The target was a BON domain-containing protein from Pirellulaceae.

Target sequence: MTDGKNQNGSQETLHAKVERIVHKFGFDNVCVSSIKAGHVEMTGTVSNINDRALIVAIARTTPGVQQFSIEIKIEND

Starting nanobody, numbered sequentially along the chain: QVQLQESGGGLVQPGGSLRLSCAASGLTYSILLMSWYRQAPGKERELVATTTSDGSFTQYADSVKGRFTISRDNAKNTVSLQMNSLKPEDTAVYYCNLDLDRGYSVAEYWGQGTQVTVSS

Backbone model:
């Protein structure tokens, strides 16, 4: 982790932004991490296939996300 | 094998309308997300509109809000983009994009693109 660039405490990393939006939609069991610049990974569980579709939509509509990887299970299948 | 075929592009005057269509064939997985992207010469491809397969989430680029409408026909695996009040700035190759559910992961597919030209 390289620091010294984020000197404004209000700056949000890409993966933190994606995670915040995902949690705003109620998917509290989804974690988002950075693989590399512009590429996030989303892992965890959701309740159904429509929820997984919304996770994909969030990733594609969040500015700055260039690629994403999803490993999300449907809970209680 | 999965194939996406766009249609409906063409030459139109400013203020005109076009309706793009994208038909998917060869699907072996459920569709999660249906999107339209566009790319103007010398620019990066940008998201224009996206919708989930059940319609519960739909979003547009700010530059097209109020003018473009994305719609879907899940029975025919077709996504459309109604483009009204077209401007020269909308000139681009428009690409259909699908995200398919492969269980834990997602498979992405692109169409070949259809040219939209807005010029007097």
């Amino acid at each position: 982790m390289t620091d010294g660039k984020n000197q404004n405490g209000s700056q949000e990393t890409l993966h933190a932004k994606v995670e915040r939006i995902v949690h705003k939609f109620g998917f509290d069991n989804v974690c988002v991490s950075s693989i590399k610049a512009g590429h996030v990974e989303m892992t965890g569980t959701v309740s159904n296939i429509n929820d997984r579709a919304l996770i994909v939509a969030i990733a594609r509509t969040t500015p700055g996300v260039q690629q994403f990887s999803i490993e999300i299970k449907i809970e209680n299948d | 094998q999965v194939q996406l075929q766009e249609s409906g592009g063409g030459l139109v005057q400013p203020g005109g309308s076009l309706r793009l269509s994208c038909a998917a064939s060869g699907l072996t997985y459920s569709i999660l997300l249906m999107s339209w992207y566009r790319q103007a010469p010398g620019k990066e491809r940008e998201l224009v509109a996206t919708t989930t397969s059940d319609g519960s989430f739909t979003q547009y680029a700010d530059s097209v809000k109020g003018r473009f409408t994305i719609s879907r026909d899940n029975a025919k695996n077709t996504v459309s983009l109604q483009m009204n009040s077209l401007k020269p700035e909308d000139t681009a190759v428009y690409y259909c994009n699908l995200d398919l559910d492969r269980g834990y992961s997602v498979a992405e597919y692109w169409g070949q693109g259809t040219q939209v030209t807005v010029s007097s």

All structures and binding effects described here were predicted by computer, not measured.

## Mutant 1: V106Y

The V106Y variant was predicted to be a weaker binder than the parent sequence, here the starting nanobody. Val106, in CDR3, had rested against Ile70 on a target strand. With tyrosine there, the complex could not be modelled reliably. A large aromatic ring may have been a poor fit where a compact aliphatic group had sat.

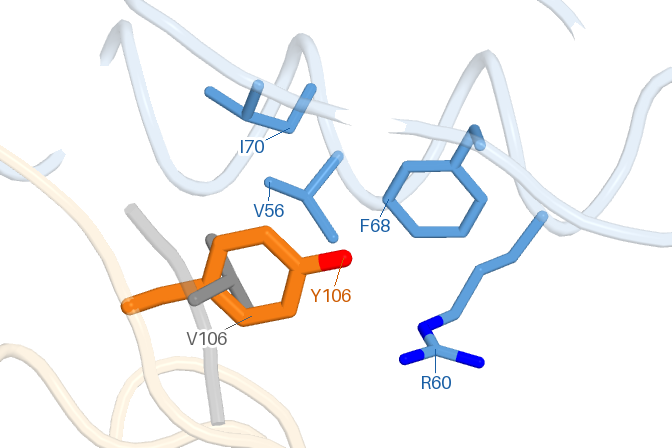
V106Y near target Val56, Arg60, Phe68 and Ile70, with the old side chain in gray, the new one in orange and target residues in blue. Each close-up shows one of several predicted models, with close polar atoms joined by dashes; the description keeps to bonds found in a majority of the models.

## Mutant 2: L32G

In terms of predicted binding, L32G was a large step backward from the parent sequence. Leu32, in CDR1, had covered Ile49 and Ala53 on a target helix, and the mutant yielded no trustworthy arrangement. Glycine offers no side chain and loosens the backbone, so this nonpolar patch probably lost its cover.

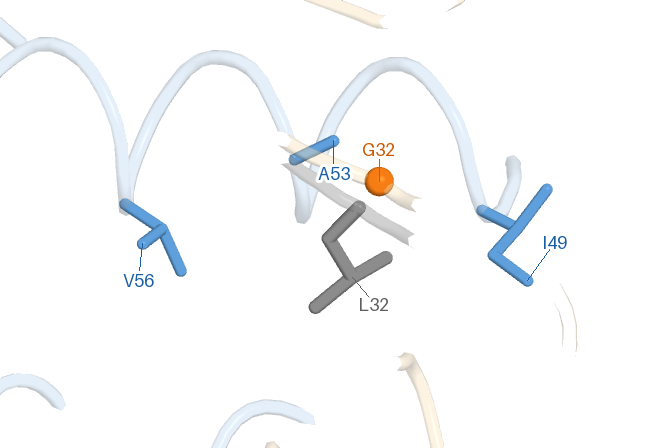
L32G beside target Ile49, Ala53 and Val56.

## Mutant 3: L32Q

With L32Q in place, computed binding was weaker than for the parent sequence, though the drop was smaller than with glycine. The mutant's placement was again uncertain. Glutamine preserves much of leucine's bulk, but its polar amide was presumably a poor partner for target Ile49 and Ala53.

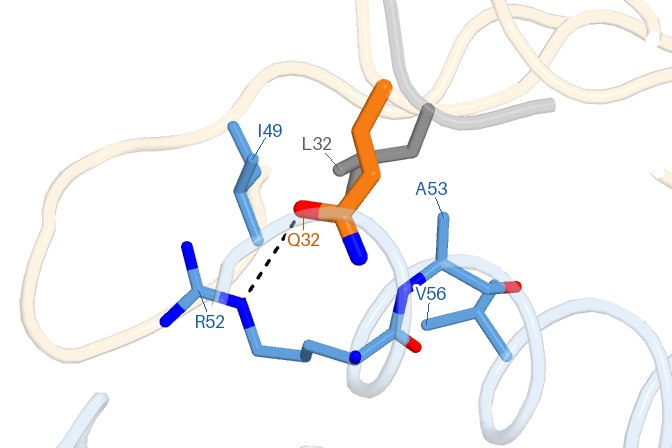
L32Q with target Ile49, Arg52, Ala53 and Val56.

## Mutant 4: D54N

D54N made the nanobody a likely better binder than the parent sequence, according to the model. Asp54, in CDR2, had leaned on target Asn50 and hydrogen-bonded to it. Asparagine kept the bond but not the packing, so the contacts did not explain the gain. One possibility is that a neutral amide cost less to strip of water than a carboxylate. D54N was carried forward.

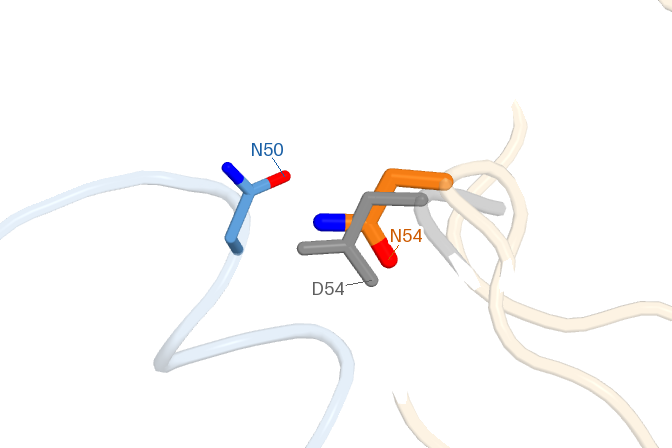
D54N next to target Asn50.

## Mutant 5: T52P

With T52P included, the binder was expected to fall far short of the parent sequence. Thr52, in CDR2, had sat against target Ala53, and no dependable binding mode emerged for the mutant. Proline removes both the hydroxyl and the backbone NH and restricts the chain, any of which could have disturbed the loop.

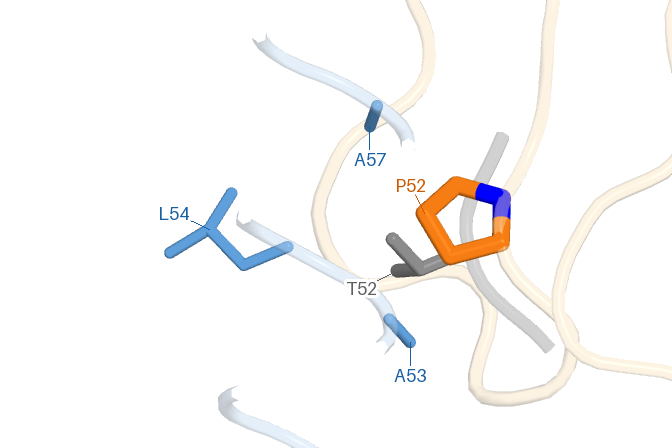
T52P facing target Ala53, Leu54 and Ala57.

## Mutant 6: F57I

The F57I variant was a much weaker predicted binder than the parent sequence. The ring of Phe57, in CDR2, had lain across target Leu54 and Ala57. The isoleucine mutant could not be placed with confidence. Isoleucine is also hydrophobic, which suggested that the reach or flat shape of the ring mattered.

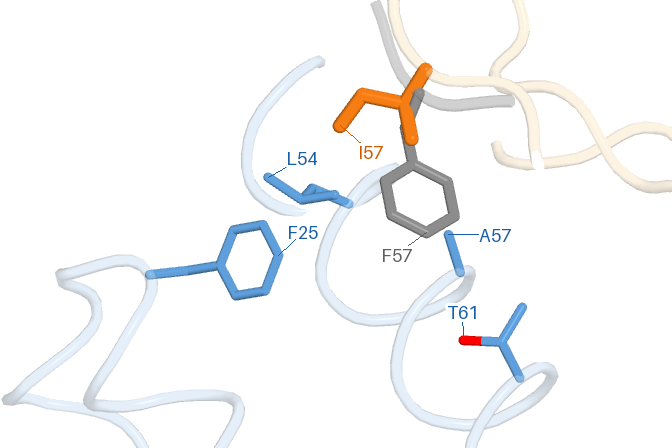
F57I, laid onto the earlier design's pose, with target Phe25, Leu54, Ala57 and Thr61.

## Mutant 7: T52N

For modelled binding, T52N was a major setback relative to the parent sequence. How the mutant would sit on the target was unresolved. Asparagine lacks threonine's methyl group and branching near the backbone, and its longer, polar side chain may have fitted badly against the methyl of target Ala53.

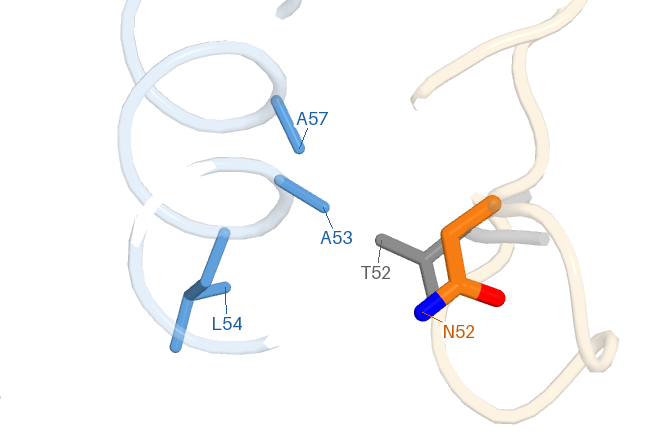
T52N near target Ala53, Leu54 and Ala57.

## Mutant 8: L32I

With L32I in place, binding was predicted to be weaker than for the parent sequence. Isoleucine touched target Ile49 and Ala53 just as leucine had, so the contacts gave no reason for the loss. The two residues are isomers, and branching closer to the backbone may have made the fit less snug.

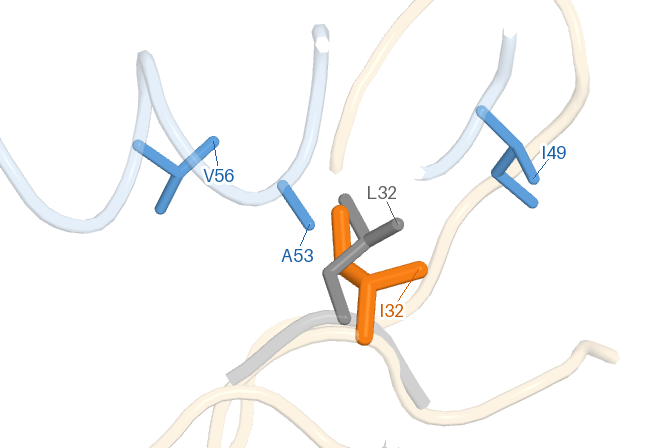
L32I against target Ile49, Ala53 and Val56.

## Mutant 9: F57L

F57L gave what was likely a far poorer binder than the parent sequence in the predictions. Leucine still reached target Leu54 but lost the ring's contact with target Ala57. The binder's Asn54 settled against target Asn50 without making up the difference. Together with F57I, this suggested that an aliphatic side chain could not span the surface as phenylalanine did.

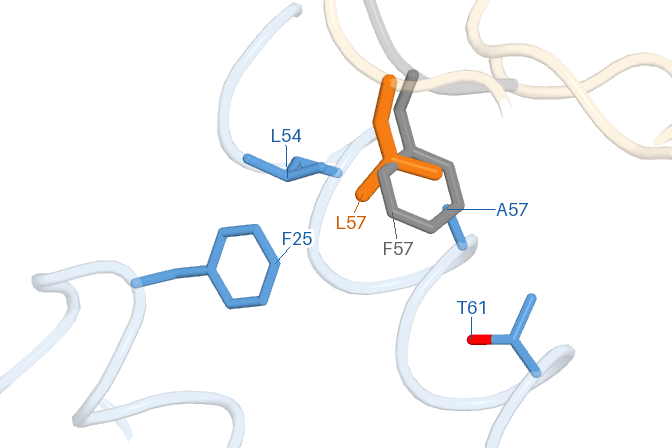
F57L with target Phe25, Leu54, Ala57 and Thr61.

## Mutant 10: D99M

Carrying D99M, the binder was expected to track the parent sequence closely. Asp99, in CDR3, had touched target Val56 and Arg60 and formed a salt bridge with the arginine. Methionine gave up the bridge, kept the packing and extended to target Phe68.

Elsewhere, the binder's Asn54 gained packing on target Asn50, its Leu47 left target Thr61, and its Tyr104 lost a backbone hydrogen bond to target Ile72. Gains and losses apparently cancelled, and Asp99 was retained.

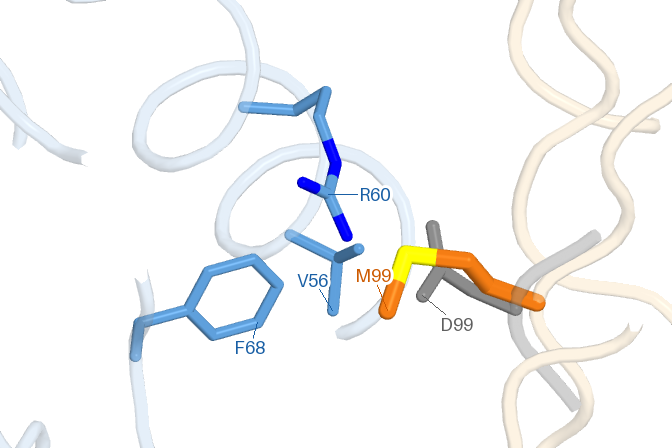
D99M among target Val56, Arg60 and Phe68.

## Mutant 11: L32V

The L32V variant was computed to be a far weaker binder than the parent sequence, and its position on the target was in doubt. Valine is nonpolar but shorter than leucine, and may not have reached across target Ile49 and Ala53. Size appeared important here, since glycine and valine cost more than the larger glutamine and isoleucine.

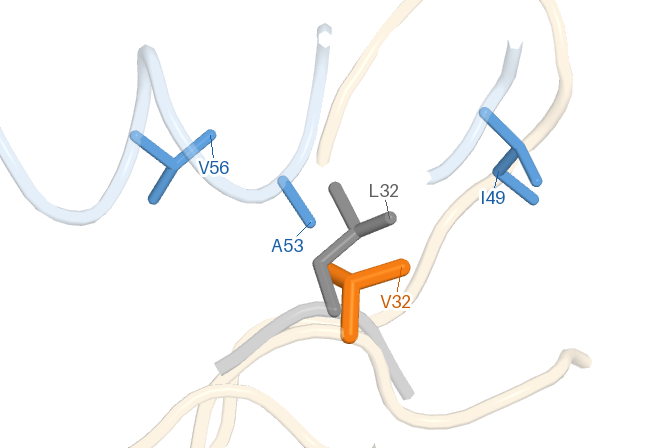
L32V beside target Ile49, Ala53 and Val56.

## Mutant 12: L33V

In terms of predicted binding, L33V was a large improvement over the parent sequence. Leu33, in CDR1, had contacted target Val56, Ala57 and Arg60. Valine kept Val56 and Ala57 but exchanged Arg60 for Ala53, while the binder's Thr50 came to rest on target Thr61.

Alanines leave low, nonpolar ground on a helix, and the shorter side chain may have let the nanobody settle closer onto it. The mutation that had hurt at neighboring position 32 thus helped here. L33V joined D54N in the parent sequence.

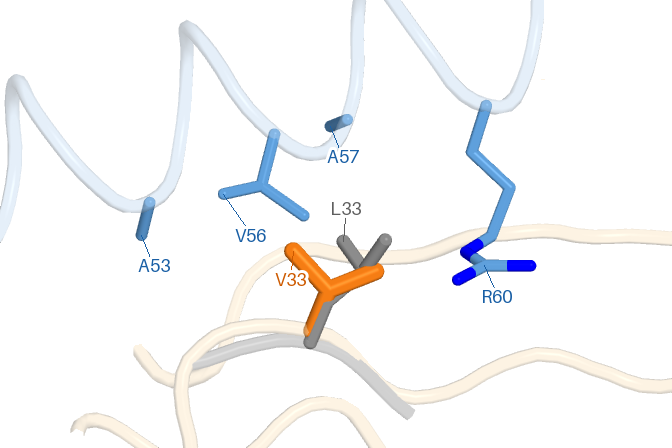
L33V facing target Ala53, Val56, Ala57 and Arg60.

## Mutant 13: N97Y

With N97Y in place, modelled binding was weaker than for the parent sequence. Asn97, at the base of CDR3, had only grazed target Arg60, whereas tyrosine pressed against it and formed a hydrogen bond. These added contacts did not account for the decline. The bulky ring may have crowded an arginine already engaged by the binder's acidic residues.

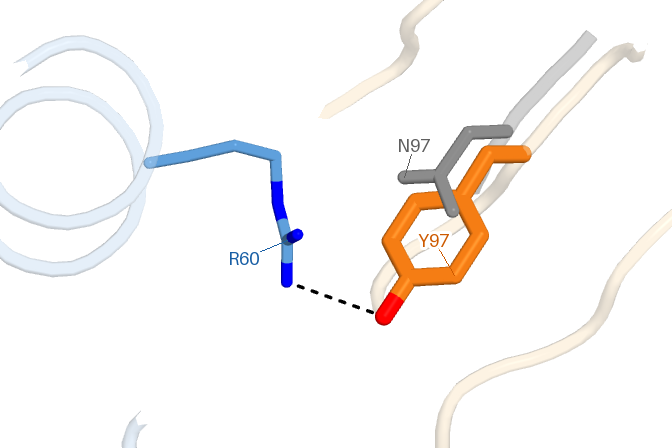
N97Y next to target Arg60.

## Mutant 14: T52D

T52D was predicted to leave a much poorer binder than the parent sequence. Aspartate made only glancing contact with target Ala53, where threonine had packed. The binder's Phe57 gained contact with target Thr61, but its Gln59 lost a hydrogen bond to that residue. A carboxylate is ill suited to a nonpolar surface, yet neutral proline and asparagine had also fared badly, pointing to threonine's particular shape more than to charge alone.

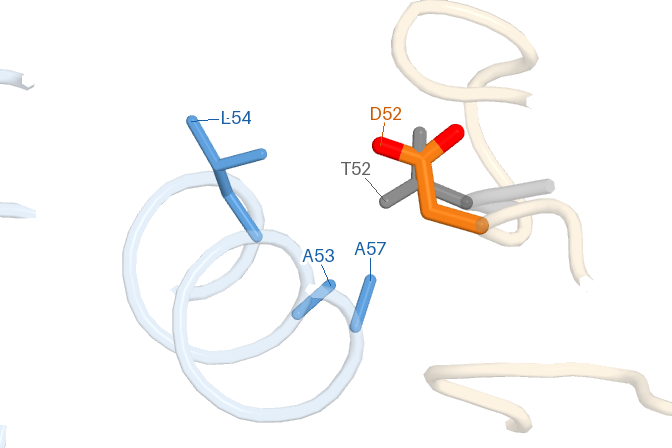
T52D near target Ala53, Leu54 and Ala57.

## Mutant 15: Y104P

With Y104P included, the binder was expected to outbind the parent sequence. Tyr104, in CDR3, had packed against target Lys73 and formed a backbone-to-backbone hydrogen bond with target Ile72. Proline kept these interactions and also nestled against Glu71 and Ile72 on the same strand. The binder's Leu32 and Asp101 gained packing on target Arg52, although its Gly103 lost a backbone hydrogen bond to that arginine.

Proline has no backbone NH, but its carbonyl can still accept a hydrogen bond. Its rigid ring may have held the loop in a shape suited to the strand. Y104P was carried forward.

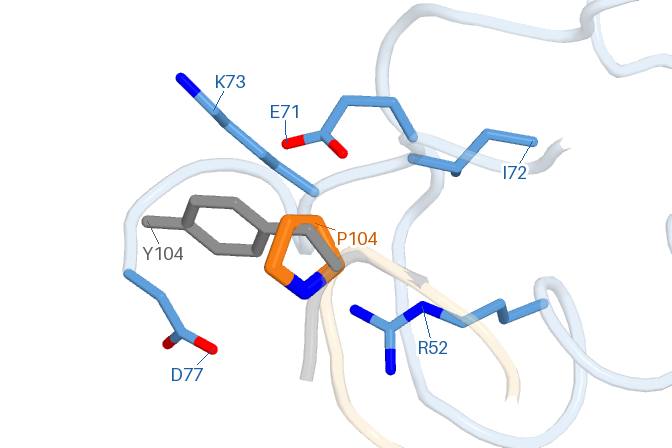
Y104P with target Arg52, Glu71, Ile72, Lys73 and Asp77.

## Mutant 16: P104L

The P104L variant was a weaker predicted binder than the parent sequence. Like tyrosine, leucine made the backbone bond to target Ile72 and touched Lys73, but lacked proline's packing on Glu71 and Ile72. The binder's Asp101 lost its packing on target Arg52. Hydrogen bonds returned from the binder's Gly103 to target Arg52 and from its Asn54 to target Asn50, but did not compensate. This supported the inference that proline's compact, constrained ring was what helped, and Pro104 stayed.

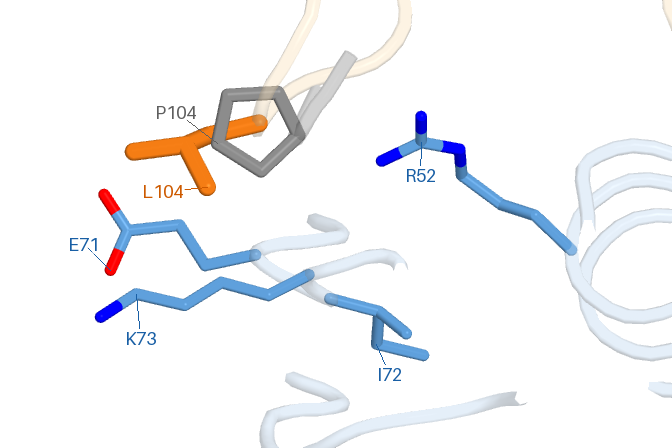
P104L beside target Arg52, Glu71, Ile72 and Lys73.

## Mutant 17: N97Q

In computed binding, N97Q was neither a gain nor a loss relative to the parent sequence. By this stage the binder's Asn97 was hydrogen-bonded to target Arg60. Glutamine kept that bond and added packing on the arginine, while the binder's Val106 picked up target Val56. A slightly longer amide seemed to be tolerated where tyrosine's ring had not been, but the extra contacts brought no advantage, and Asn97 was kept.

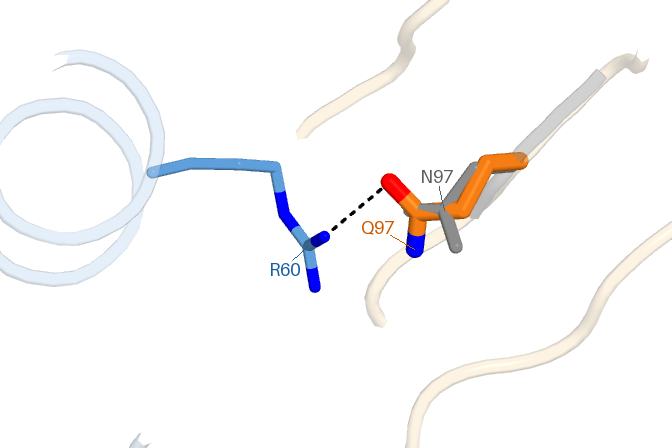
N97Q next to target Arg60.

## The final design

The best design carried L33V+D54N+Y104P. It was predicted to bind far better than the starting nanobody, and its interface was modelled with confidence.

Final sequence: QVQLQESGGGLVQPGGSLRLSCAASGLTYSILVMSWYRQAPGKERELVATTTSNGSFTQYADSVKGRFTISRDNAKNTVSLQMNSLKPEDTAVYYCNLDLDRGPSVAEYWGQGTQVTVSS

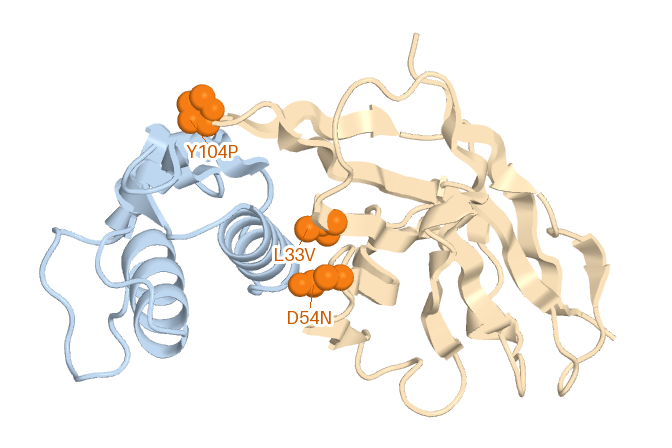
The whole final complex, with the target in pale blue, the binder in pale orange and the side chains that differ from the start as orange spheres.

## What the predictions favored

The predictions favored closely fitted, largely nonpolar side chains along the target helix from Ile49 to Thr61. The binder's position 32 preferred leucine over target Ile49 and Ala53, while position 33 preferred the shorter valine against target Ala53, Val56 and Ala57. The binder's Thr52 also met target Ala53 and tolerated none of its replacements. Position 57 called for the phenylalanine ring, which in the final model spanned target Phe25, Leu54 and Ala57. At the binder's position 54, near target Asn50, a neutral amide was favored over an acid.

Polar partners surrounded the target's arginines. Target Arg52 formed a salt bridge with the binder's Asp101. Target Arg60 formed salt bridges with the binder's Asp99 and Glu108, and hydrogen bonds with its Tyr37 and Asn97. There was some latitude here, since methionine at 99 and glutamine at 97 each left predicted binding about the same. Along the target strand, the models favored proline at binder position 104, with a backbone bond to target Ile72, and valine at 106 against target Ile70.

The predictions argued against shrinking, rebranching or adding polarity to the binder's Leu32, putting proline, asparagine or aspartate at 52, making position 57 aliphatic, and placing tyrosine at 97, 104 or 106 or leucine at 104. Throughout, the shape of a side chain appeared to be a better guide than whether it added contacts.